The target is a DUF559 domain-containing protein from a marine sediment metagenome, and the chain modelled here, possibly one domain of it, reads: MRDREETVTILTDAHLAVIRELERHGLGLMEEVEFPPYRADIYLPAYHALVEVDGAQHSAKADRKRDRELNAEYSLYVFHIAADDAKTPAKWLESLSAFLDYVQPTKDERWADCEMRTPWL
The starting binder, a 75-residue minibinder, reads: MSRKARNLEAARREVEADIERLARENPARGRRYAEIRLRIYRRQEPSAAPDERAVIRRALAEIERIYRRYFGPLR

A model of the two together, with the target as the first chain:
Amino acid sequence: MRDREETVTILTDAHLAVIRELERHGLGLMEEVEFPPYRADIYLPAYHALVEVDGAQHSAKADRKRDRELNAEYSLYVFHIAADDAKTPAKWLESLSAFLDYVQPTKDERWADCEMRTPWL
Amino acid sequence: MSRKARNLEAARREVEADIERLARENPARGRRYAEIRLRIYRRQEPSAAPDERAVIRRALAEIERIYRRYFGPLR
């Protein structure tokens, strides 16, 4: 069984691996952005979308609920990368590219709608 | 400058470019986009580390300058 320090180190390494790959592709990003009640791992302003690096202890049900709420309140879409896959970009880069292509056409409109639903932003 | 601050700097430039693009293509949307971006940066500033906060403050100043240039006074 992994201890708490080892688990934090693995997830930190996974986050860094994803961030460095996004940087290599020239994507502007912001880390640890608050969209209350949640805090997002990685926000891509050019796409109005999130990239989340999931540790081994995540729940698919909780993820679906969180994703629905982020979409309903902030018009965000969320791409998930398993921490175990983070250092192997071949496992997620093609899917990320397809995701970004999917969300890009509506990003300006989704951004314009955000203020009307989230005045506390 | 930390990695987080460097990435914020790159993100800031993308946001500013989007505002200028929208100012030409759809000024009403550009104005609103700039207003929302200002609110997000203001929300992030209190919890940011010092070097990240410096970038956020620069983003606020630059977006306000762009806003006034293309849309007039802040509302």

Every structure and every outcome described here is computed; none has been measured.

The binder meets the target through two helices. In the starting model, helix 1 runs past the target's strand residues M30 and E31 and its loop residues G28, L29 and P45. Binder residues L8 and A11 supply nonpolar contact there, while R3 and K4 pair with the target acids E31 and E32. Further along helix 1, D18 forms a salt bridge with target K107 and R21 forms one with target D108. Helix 2 lies against a target helix, where Y33, I36, R37 and I40 of the binder surround W111, and R32 and R39 pair with E115. The site is therefore mixed: a nonpolar strip and a tryptophan, bordered by acids and a single lysine. Each variant below is compared with the parent, meaning the best design so far.

The opening variant combines R29Y and Q44E, both on helix 2. In the parent, R29 rests against target D108, and Q44 has only light contact with M30, E31 and V33. The pair underperforms the parent in silico, a plain predicted loss, and the parent stays. The model offers no trustworthy placement for the variant, so its new contacts cannot be read. Tyrosine does lack the positive charge that arginine holds beside D108, which may contribute, but the two edits are not separated.

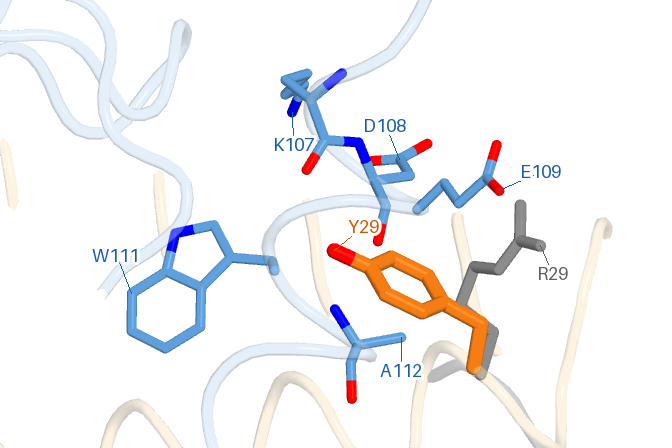
R29Y laid onto the parent's pose, with the old side chain in gray, the new one in orange and target residues K107, D108, E109, W111 and A112 in blue. Each close-up shows one of several predicted models, with close polar atoms joined by dashes; the description keeps to bonds found in a majority of the models.

The next variant carries L8D and V15F on helix 1. L8 packs against target M30, and V15 against target P45. Together the edits bring a predicted loss of ordinary size, and neither is kept. The variant's pose is too uncertain to show what D8 or F15 would touch. A likely contributor is the aspartate, which puts a negative charge where a nonpolar side chain had faced methionine.

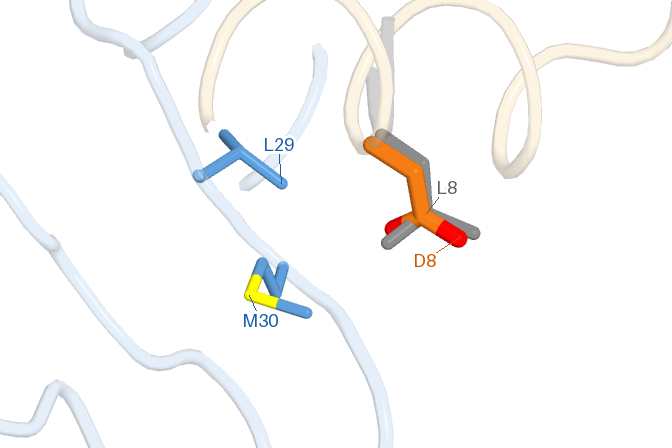
L8D on binder helix 1, shown with target residues L29 and M30.

R3S and D18T come together in the following variant. R3 packs on target L16 and forms a salt bridge with E31; D18 forms its own with K107. The variant falls far below the parent in silico, and the parent is unchanged. No reliable interface is predicted for it. Serine and threonine are both uncharged, so neither can replace the ionic pair it removes, which plausibly accounts for part of the loss.

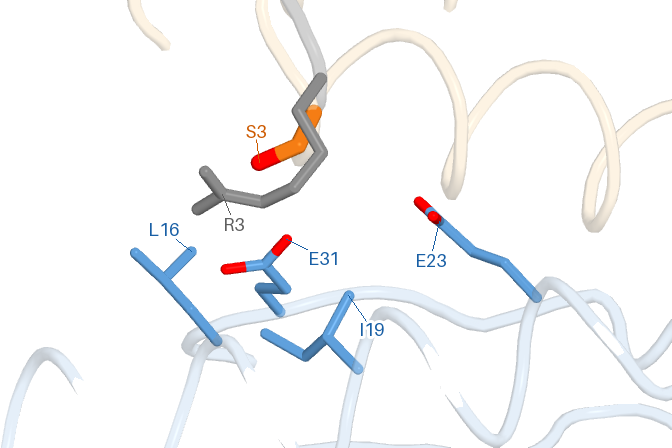
R3S laid onto the parent's pose, shown with target residues L16, I19, E23 and E31.

A11K and R37M place one edit on each helix. A11 is a small residue tucked against target G28, L29 and P45. R37 packs on Y43, P45 and W111, and its side chain also hydrogen-bonds to Y43 and to the backbone of P45. A large predicted loss follows, and the edits are dropped. The model does not settle on a pose. Methionine cannot form the hydrogen bonds that R37 makes, a probable cost, though A11K may matter as much.

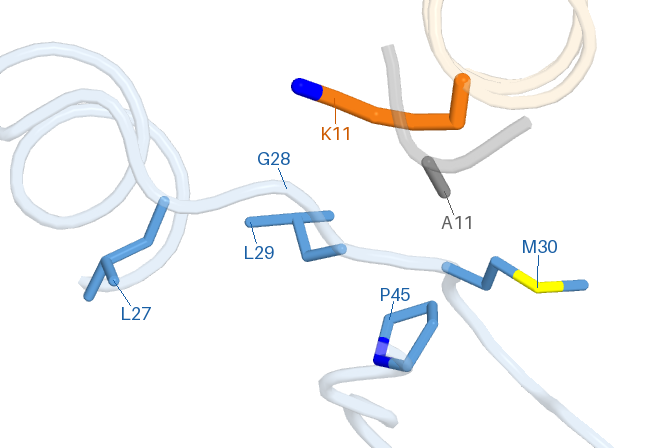
A11K on binder helix 1, shown with target residues L27, G28, L29, M30 and P45.

Another pair on helix 1 is N7L with E14R. N7 hydrogen-bonds to target E23 and packs on E23 and L29, while the side chain of E14 hydrogen-bonds to the backbone of G28. This variant, too, underperforms by a wide margin in silico, leaving the parent in place. Its predicted pose is not dependable enough to compare contacts. The leucine would gain nonpolar surface but lose any means of hydrogen-bonding to E23, one possible reason among several.

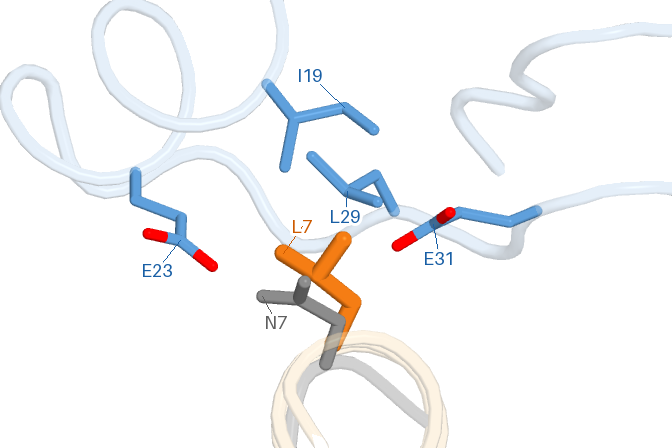
N7L laid onto the parent's pose, shown with target residues I19, E23, L29 and E31.

A10V and Q44E are combined next. A10, on helix 1, makes only slight contact with target G28; Q44, on helix 2, lightly touches M30, E31 and V33. The variant strongly outperforms the parent in silico, and both edits are carried forward. V10 now packs on G28, L29 and M30, while E44 has light contact with P119. The whole pose shifts as well: R3 gives up L16 and its salt bridge to lie against E31 and E32, K4 loses its packing on E31, and N7 gains M30. Valine's larger nonpolar surface suits the strip it meets, a reasonable inference for part of the gain, but Q44E is never tested alone.

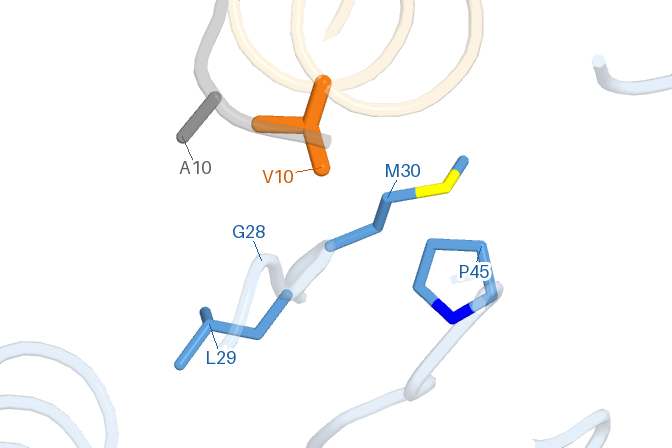
A10V on binder helix 1, shown with target residues G28, L29, M30 and P45.

On this new parent, a variant joins E14M to R29P. E14 now packs against target P45, and R29 lies loosely near D108 and E109. The predicted loss is large, and the parent remains. M14 keeps the contact with P45, whereas P29 holds no steady contact with the target. Losing such light contacts at position 29 seems too little to explain the size of the drop, and the pairing hides which edit is responsible.

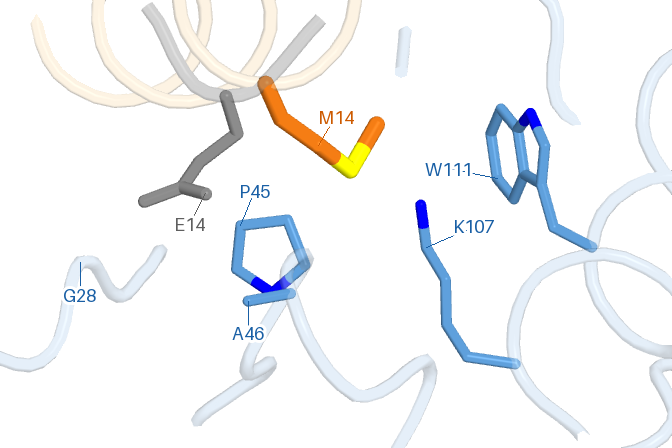
E14M on binder helix 1, shown with target residues G28, P45, A46, K107 and W111.

R29Y now appears alone. The arginine it replaces has the same loose contact with target D108 and E109. The variant performs level with the parent in silico, so nothing is carried forward. Y29 moves its contact to A112, packing there instead of hovering near the two acids. The exchange of a light charged contact for a nonpolar one appears neutral, which suggests that arginine is not essential here in the shifted pose.

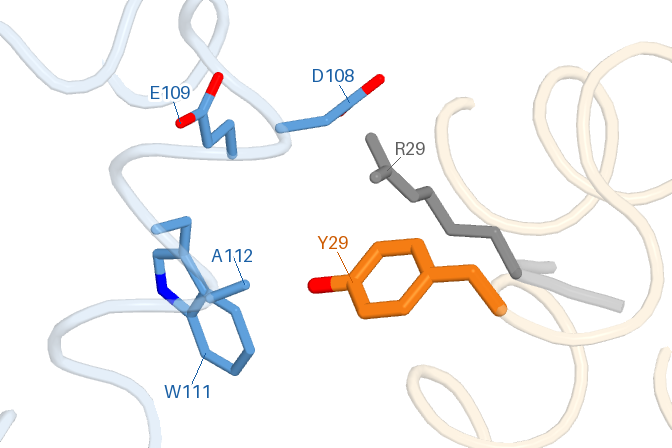
R29Y on binder helix 2, shown with target residues D108, E109, W111 and A112.

V10W returns to helix 1. V10 is the valine packed on target G28, L29 and M30. With tryptophan in its place, the variant underperforms severely in silico, and V10 is retained. The model no longer gives a confident pose. Tryptophan is nonpolar enough for the neighbourhood but far bulkier than valine, so a lack of room is the likeliest explanation.

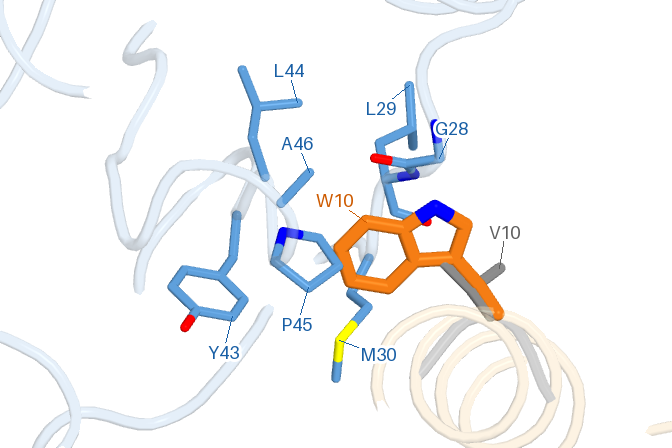
V10W laid onto the parent's pose, shown with target residues G28, L29, M30, Y43, L44, P45 and A46.

R29W puts a different aromatic residue at position 29, where arginine sits lightly beside target D108 and E109. The result is a plain predicted loss, and arginine stays. W29 actually makes firmer contact than its predecessor, packing on D108 and A112. The contacts therefore do not explain the result; they show only that more touching at this position need not mean stronger predicted binding.

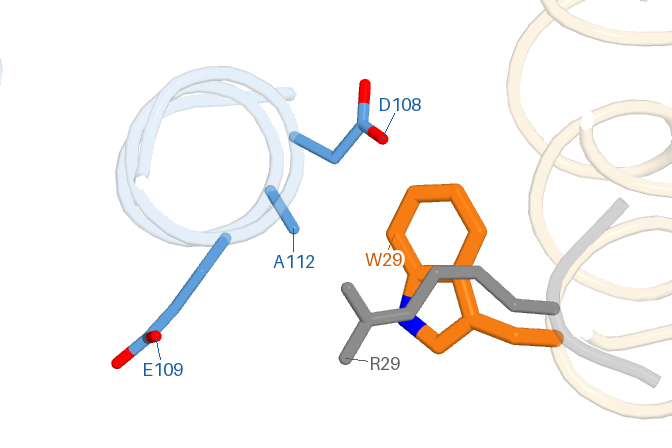
R29W on binder helix 2, shown with target residues D108, E109 and A112.

D18E changes a single residue on helix 1 and keeps its negative charge. D18 forms a salt bridge with target K107, although it also lies near D108, which carries the same charge. Against the parent, the variant shows a large predicted loss and is set aside. Its pose cannot be relied on. Since charge is preserved, the longer side chain of glutamate is the probable difficulty.

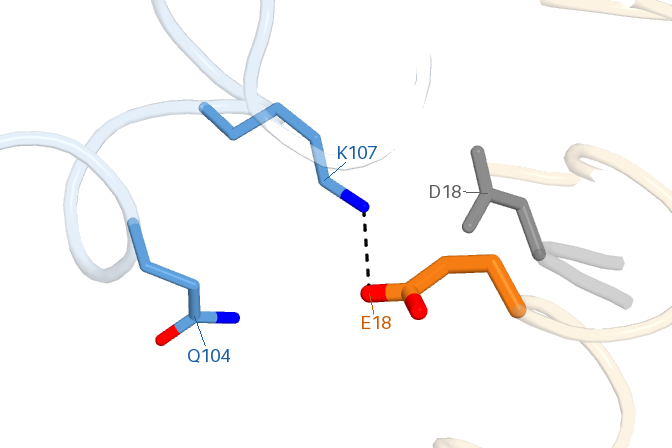
D18E on binder helix 1, shown with target residues Q104 and K107.

R39Q lies on helix 2. In the starting model R39 paired with target E115, but in the current parent it has only slight contact with M116. The variant and the parent are indistinguishable in silico, and the parent is kept. Q39 has the same slight contact with M116. With so little at stake in this pose, removing the charge seems to cost nothing.

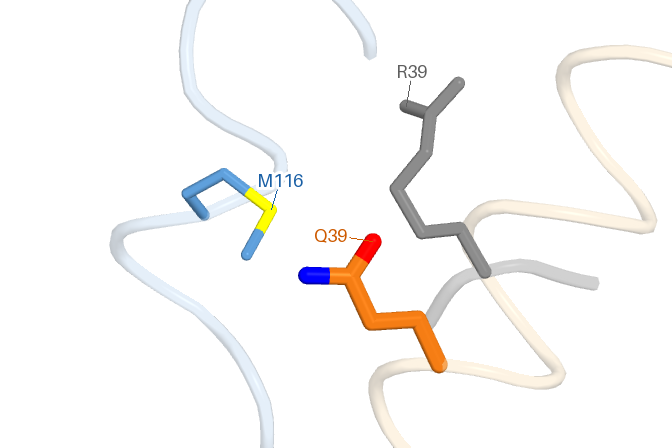
R39Q on binder helix 2, shown with target residue M116.

N7W is tried by itself. In the current parent, N7 packs on target M30, and its side chain hydrogen-bonds to the backbone of E31. The variant falls well short of the parent in silico, so asparagine stays. No dependable pose emerges. Tryptophan is much larger than asparagine, and crowding beside the strand is a plausible cause.

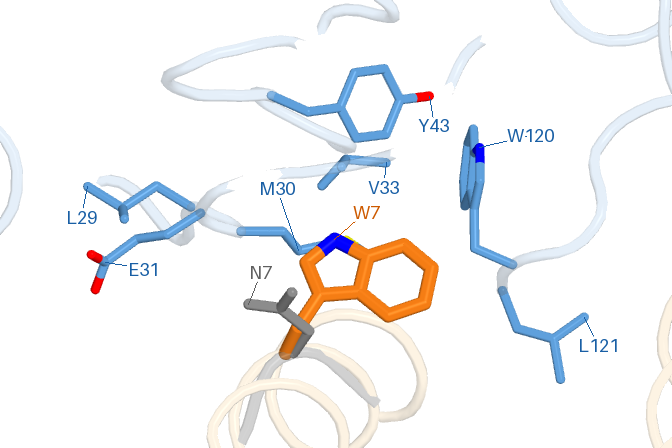
N7W laid onto the parent's pose, shown with target residues L29, M30, E31, V33, Y43, W120 and L121.

R3L and D18E are made together on helix 1. R3 packs on target E31 and E32, and D18 holds its salt bridge with K107 while lying near D108. The pair produces a large predicted loss and is not adopted. Here the pose is readable, and the contacts look much as before: L3 still lies on E31 and E32, and E18 still pairs with K107. Leucine offers no positive charge to those two acids, which may hurt, but D18E is already costly alone, so the share due to R3L is unknown.

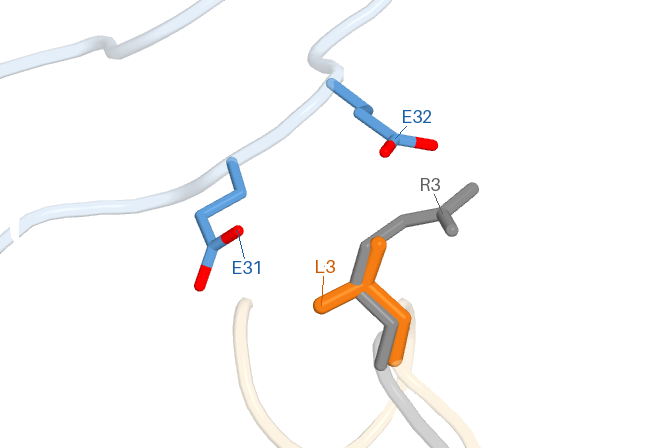
R3L on binder helix 1, shown with target residues E31 and E32.

L8Y and R21Y form another helix 1 pair. In the shifted pose L8 packs on target L121, and R21 forms a salt bridge with D108 despite lying close to the like-charged K107. The variant is far weaker than the parent by prediction, and both original residues remain. The model finds no convincing pose. Tyrosine at position 21 cannot supply the charge that pairs with D108, a likely part of the problem, while the contribution of L8Y stays unresolved.

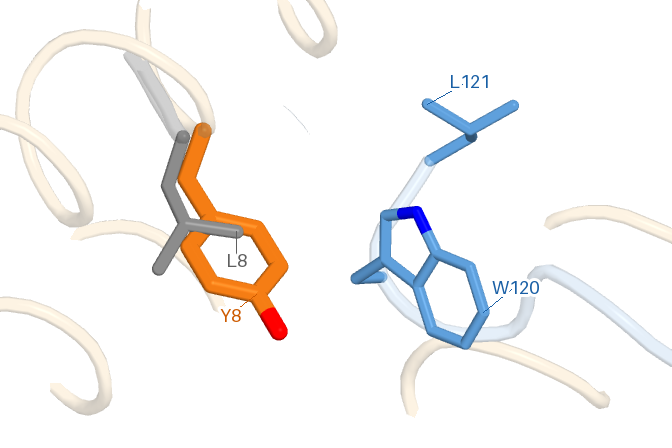
L8Y on binder helix 1, shown with target residues W120 and L121.

L8V and I40E span both helices. L8 packs on target L121, and I40 packs on W111 and M116. In silico the variant underperforms the parent by a plain margin, and the parent holds. Neither V8 nor E40 keeps a steady contact with the target. The glutamate brings a charge to a place where isoleucine had met two nonpolar side chains, which probably explains some of the loss.

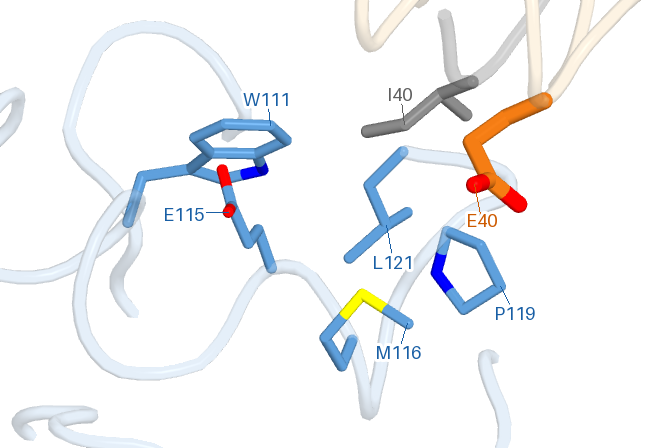
I40E on binder helix 2, shown with target residues W111, E115, M116, P119 and L121.

E14Q is a single edit on helix 1, at the position where glutamate packs on target P45. It outperforms the parent in silico by a plain margin and becomes part of the new parent. Q14 packs on A46 as well as P45. The side chain is almost unchanged in size but loses its charge, and a neutral polar group is probably easier to settle against proline and alanine.

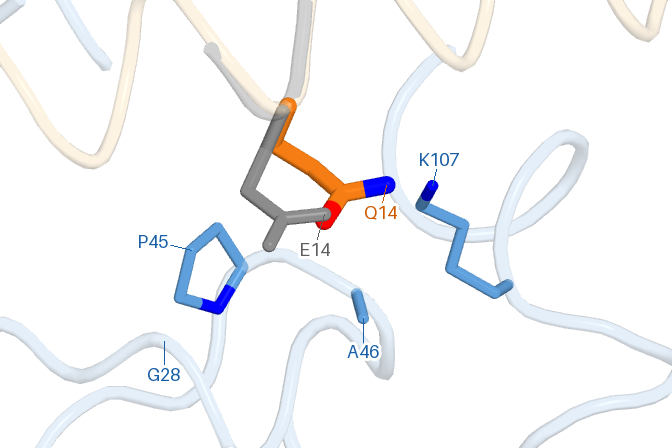
E14Q on binder helix 1, shown with target residues G28, P45, A46 and K107.

E44Y lies on helix 2, where E44 has only light contact with target P119. The variant brings a plain predicted loss, and glutamate is kept. Y44 packs properly on P119, so the contact at this position grows even as the prediction worsens. Nothing in the listed contacts accounts for that.

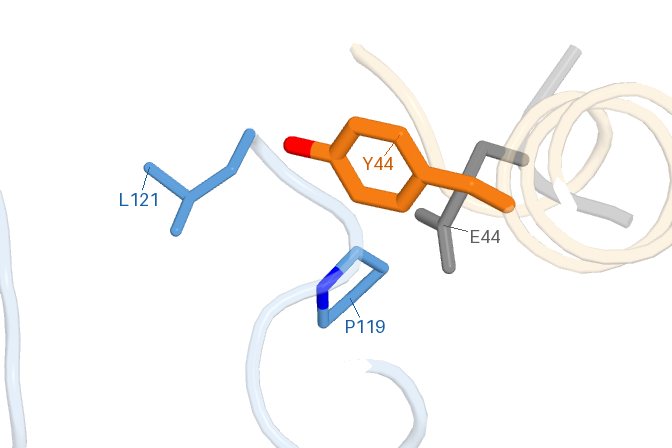
E44Y on binder helix 2, shown with target residues P119 and L121.

Q14I changes the glutamine that packs on target P45 and A46. The variant drops far below the parent in silico, and Q14 stays. I14 keeps both of those contacts, but V10 loses its packing on M30. Isoleucine lacks the polar group of glutamine, so polarity at this position may matter even though the direct contacts are nonpolar.

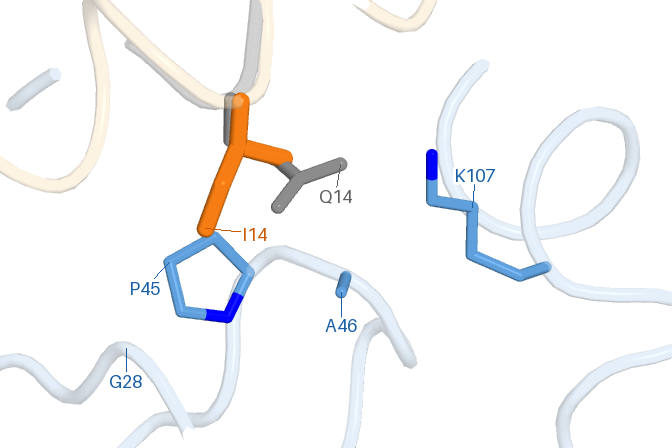
Q14I on binder helix 1, shown with target residues G28, P45, A46 and K107.

The best design overall is the parent that stands after these comparisons, which differs from the starting binder by A10V, E14Q and Q44E: MSRKARNLEVARRQVEADIERLARENPARGRRYAEIRLRIYRREEPSAAPDERAVIRRALAEIERIYRRYFGPLR

It strongly outperforms the starting design in silico, with a confidently predicted interface.

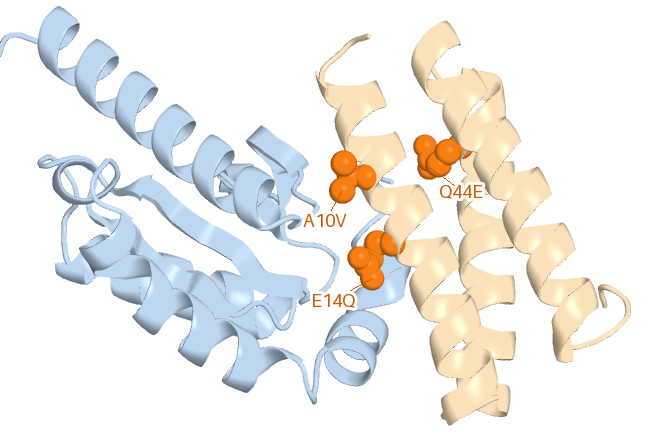
The whole final complex, with the target in pale blue, the binder in pale orange and the side chains that differ from the starting design as orange spheres.

What the predictions favor is a binder whose first helix fits closely along the target's G28 to E32 stretch and whose second helix covers W111. At position 10, a compact nonpolar side chain is best supported: valine packs on G28, L29 and M30 and arrives with a large predicted gain, though alongside Q44E, while tryptophan appears too big. Position 11 lies close to M30 and seems suited to a small residue, but its only replacement, lysine, was tested with R37M.

Position 14 favors a side chain that is both neutral and polar. Glutamine improves on glutamate against P45 and A46, and isoleucine loses heavily while touching the same residues. Arginine and methionine also accompany large losses there, each with a second edit. Position 7 favors asparagine, which can pack on M30 and hydrogen-bond to the backbone of E31; tryptophan fails there alone, and leucine fails in a pair.

The charged positions call for matching charge and, at position 18, matching length. Aspartate pairs with K107, and even glutamate is predicted to be much worse. Positive residues at 3 and 21 sit sensibly beside the acids E31 and E32 and beside D108, but their replacements were tested only in pairs, so their individual worth remains uncertain.

On helix 2, Y33, I36 and R37 carry the contact with W111, and a nonpolar residue at position 40 seems wiser than an acidic one, again on the evidence of a paired edit. Positions 29 and 39 are more forgiving: tyrosine at 29 and glutamine at 39 change nothing noticeable in the shifted pose, although tryptophan at 29 is worse. At position 44, glutamate is preferred to tyrosine, but its advantage over the original glutamine is unproven.

The things to avoid are bulky aromatics against the M30 strand, charges set against nonpolar target residues, and the loss of D18. Added contact is also a poor guide by itself, since W29, Y44 and I14 all touch the target well and are all predicted to bind less strongly than the residues they replace.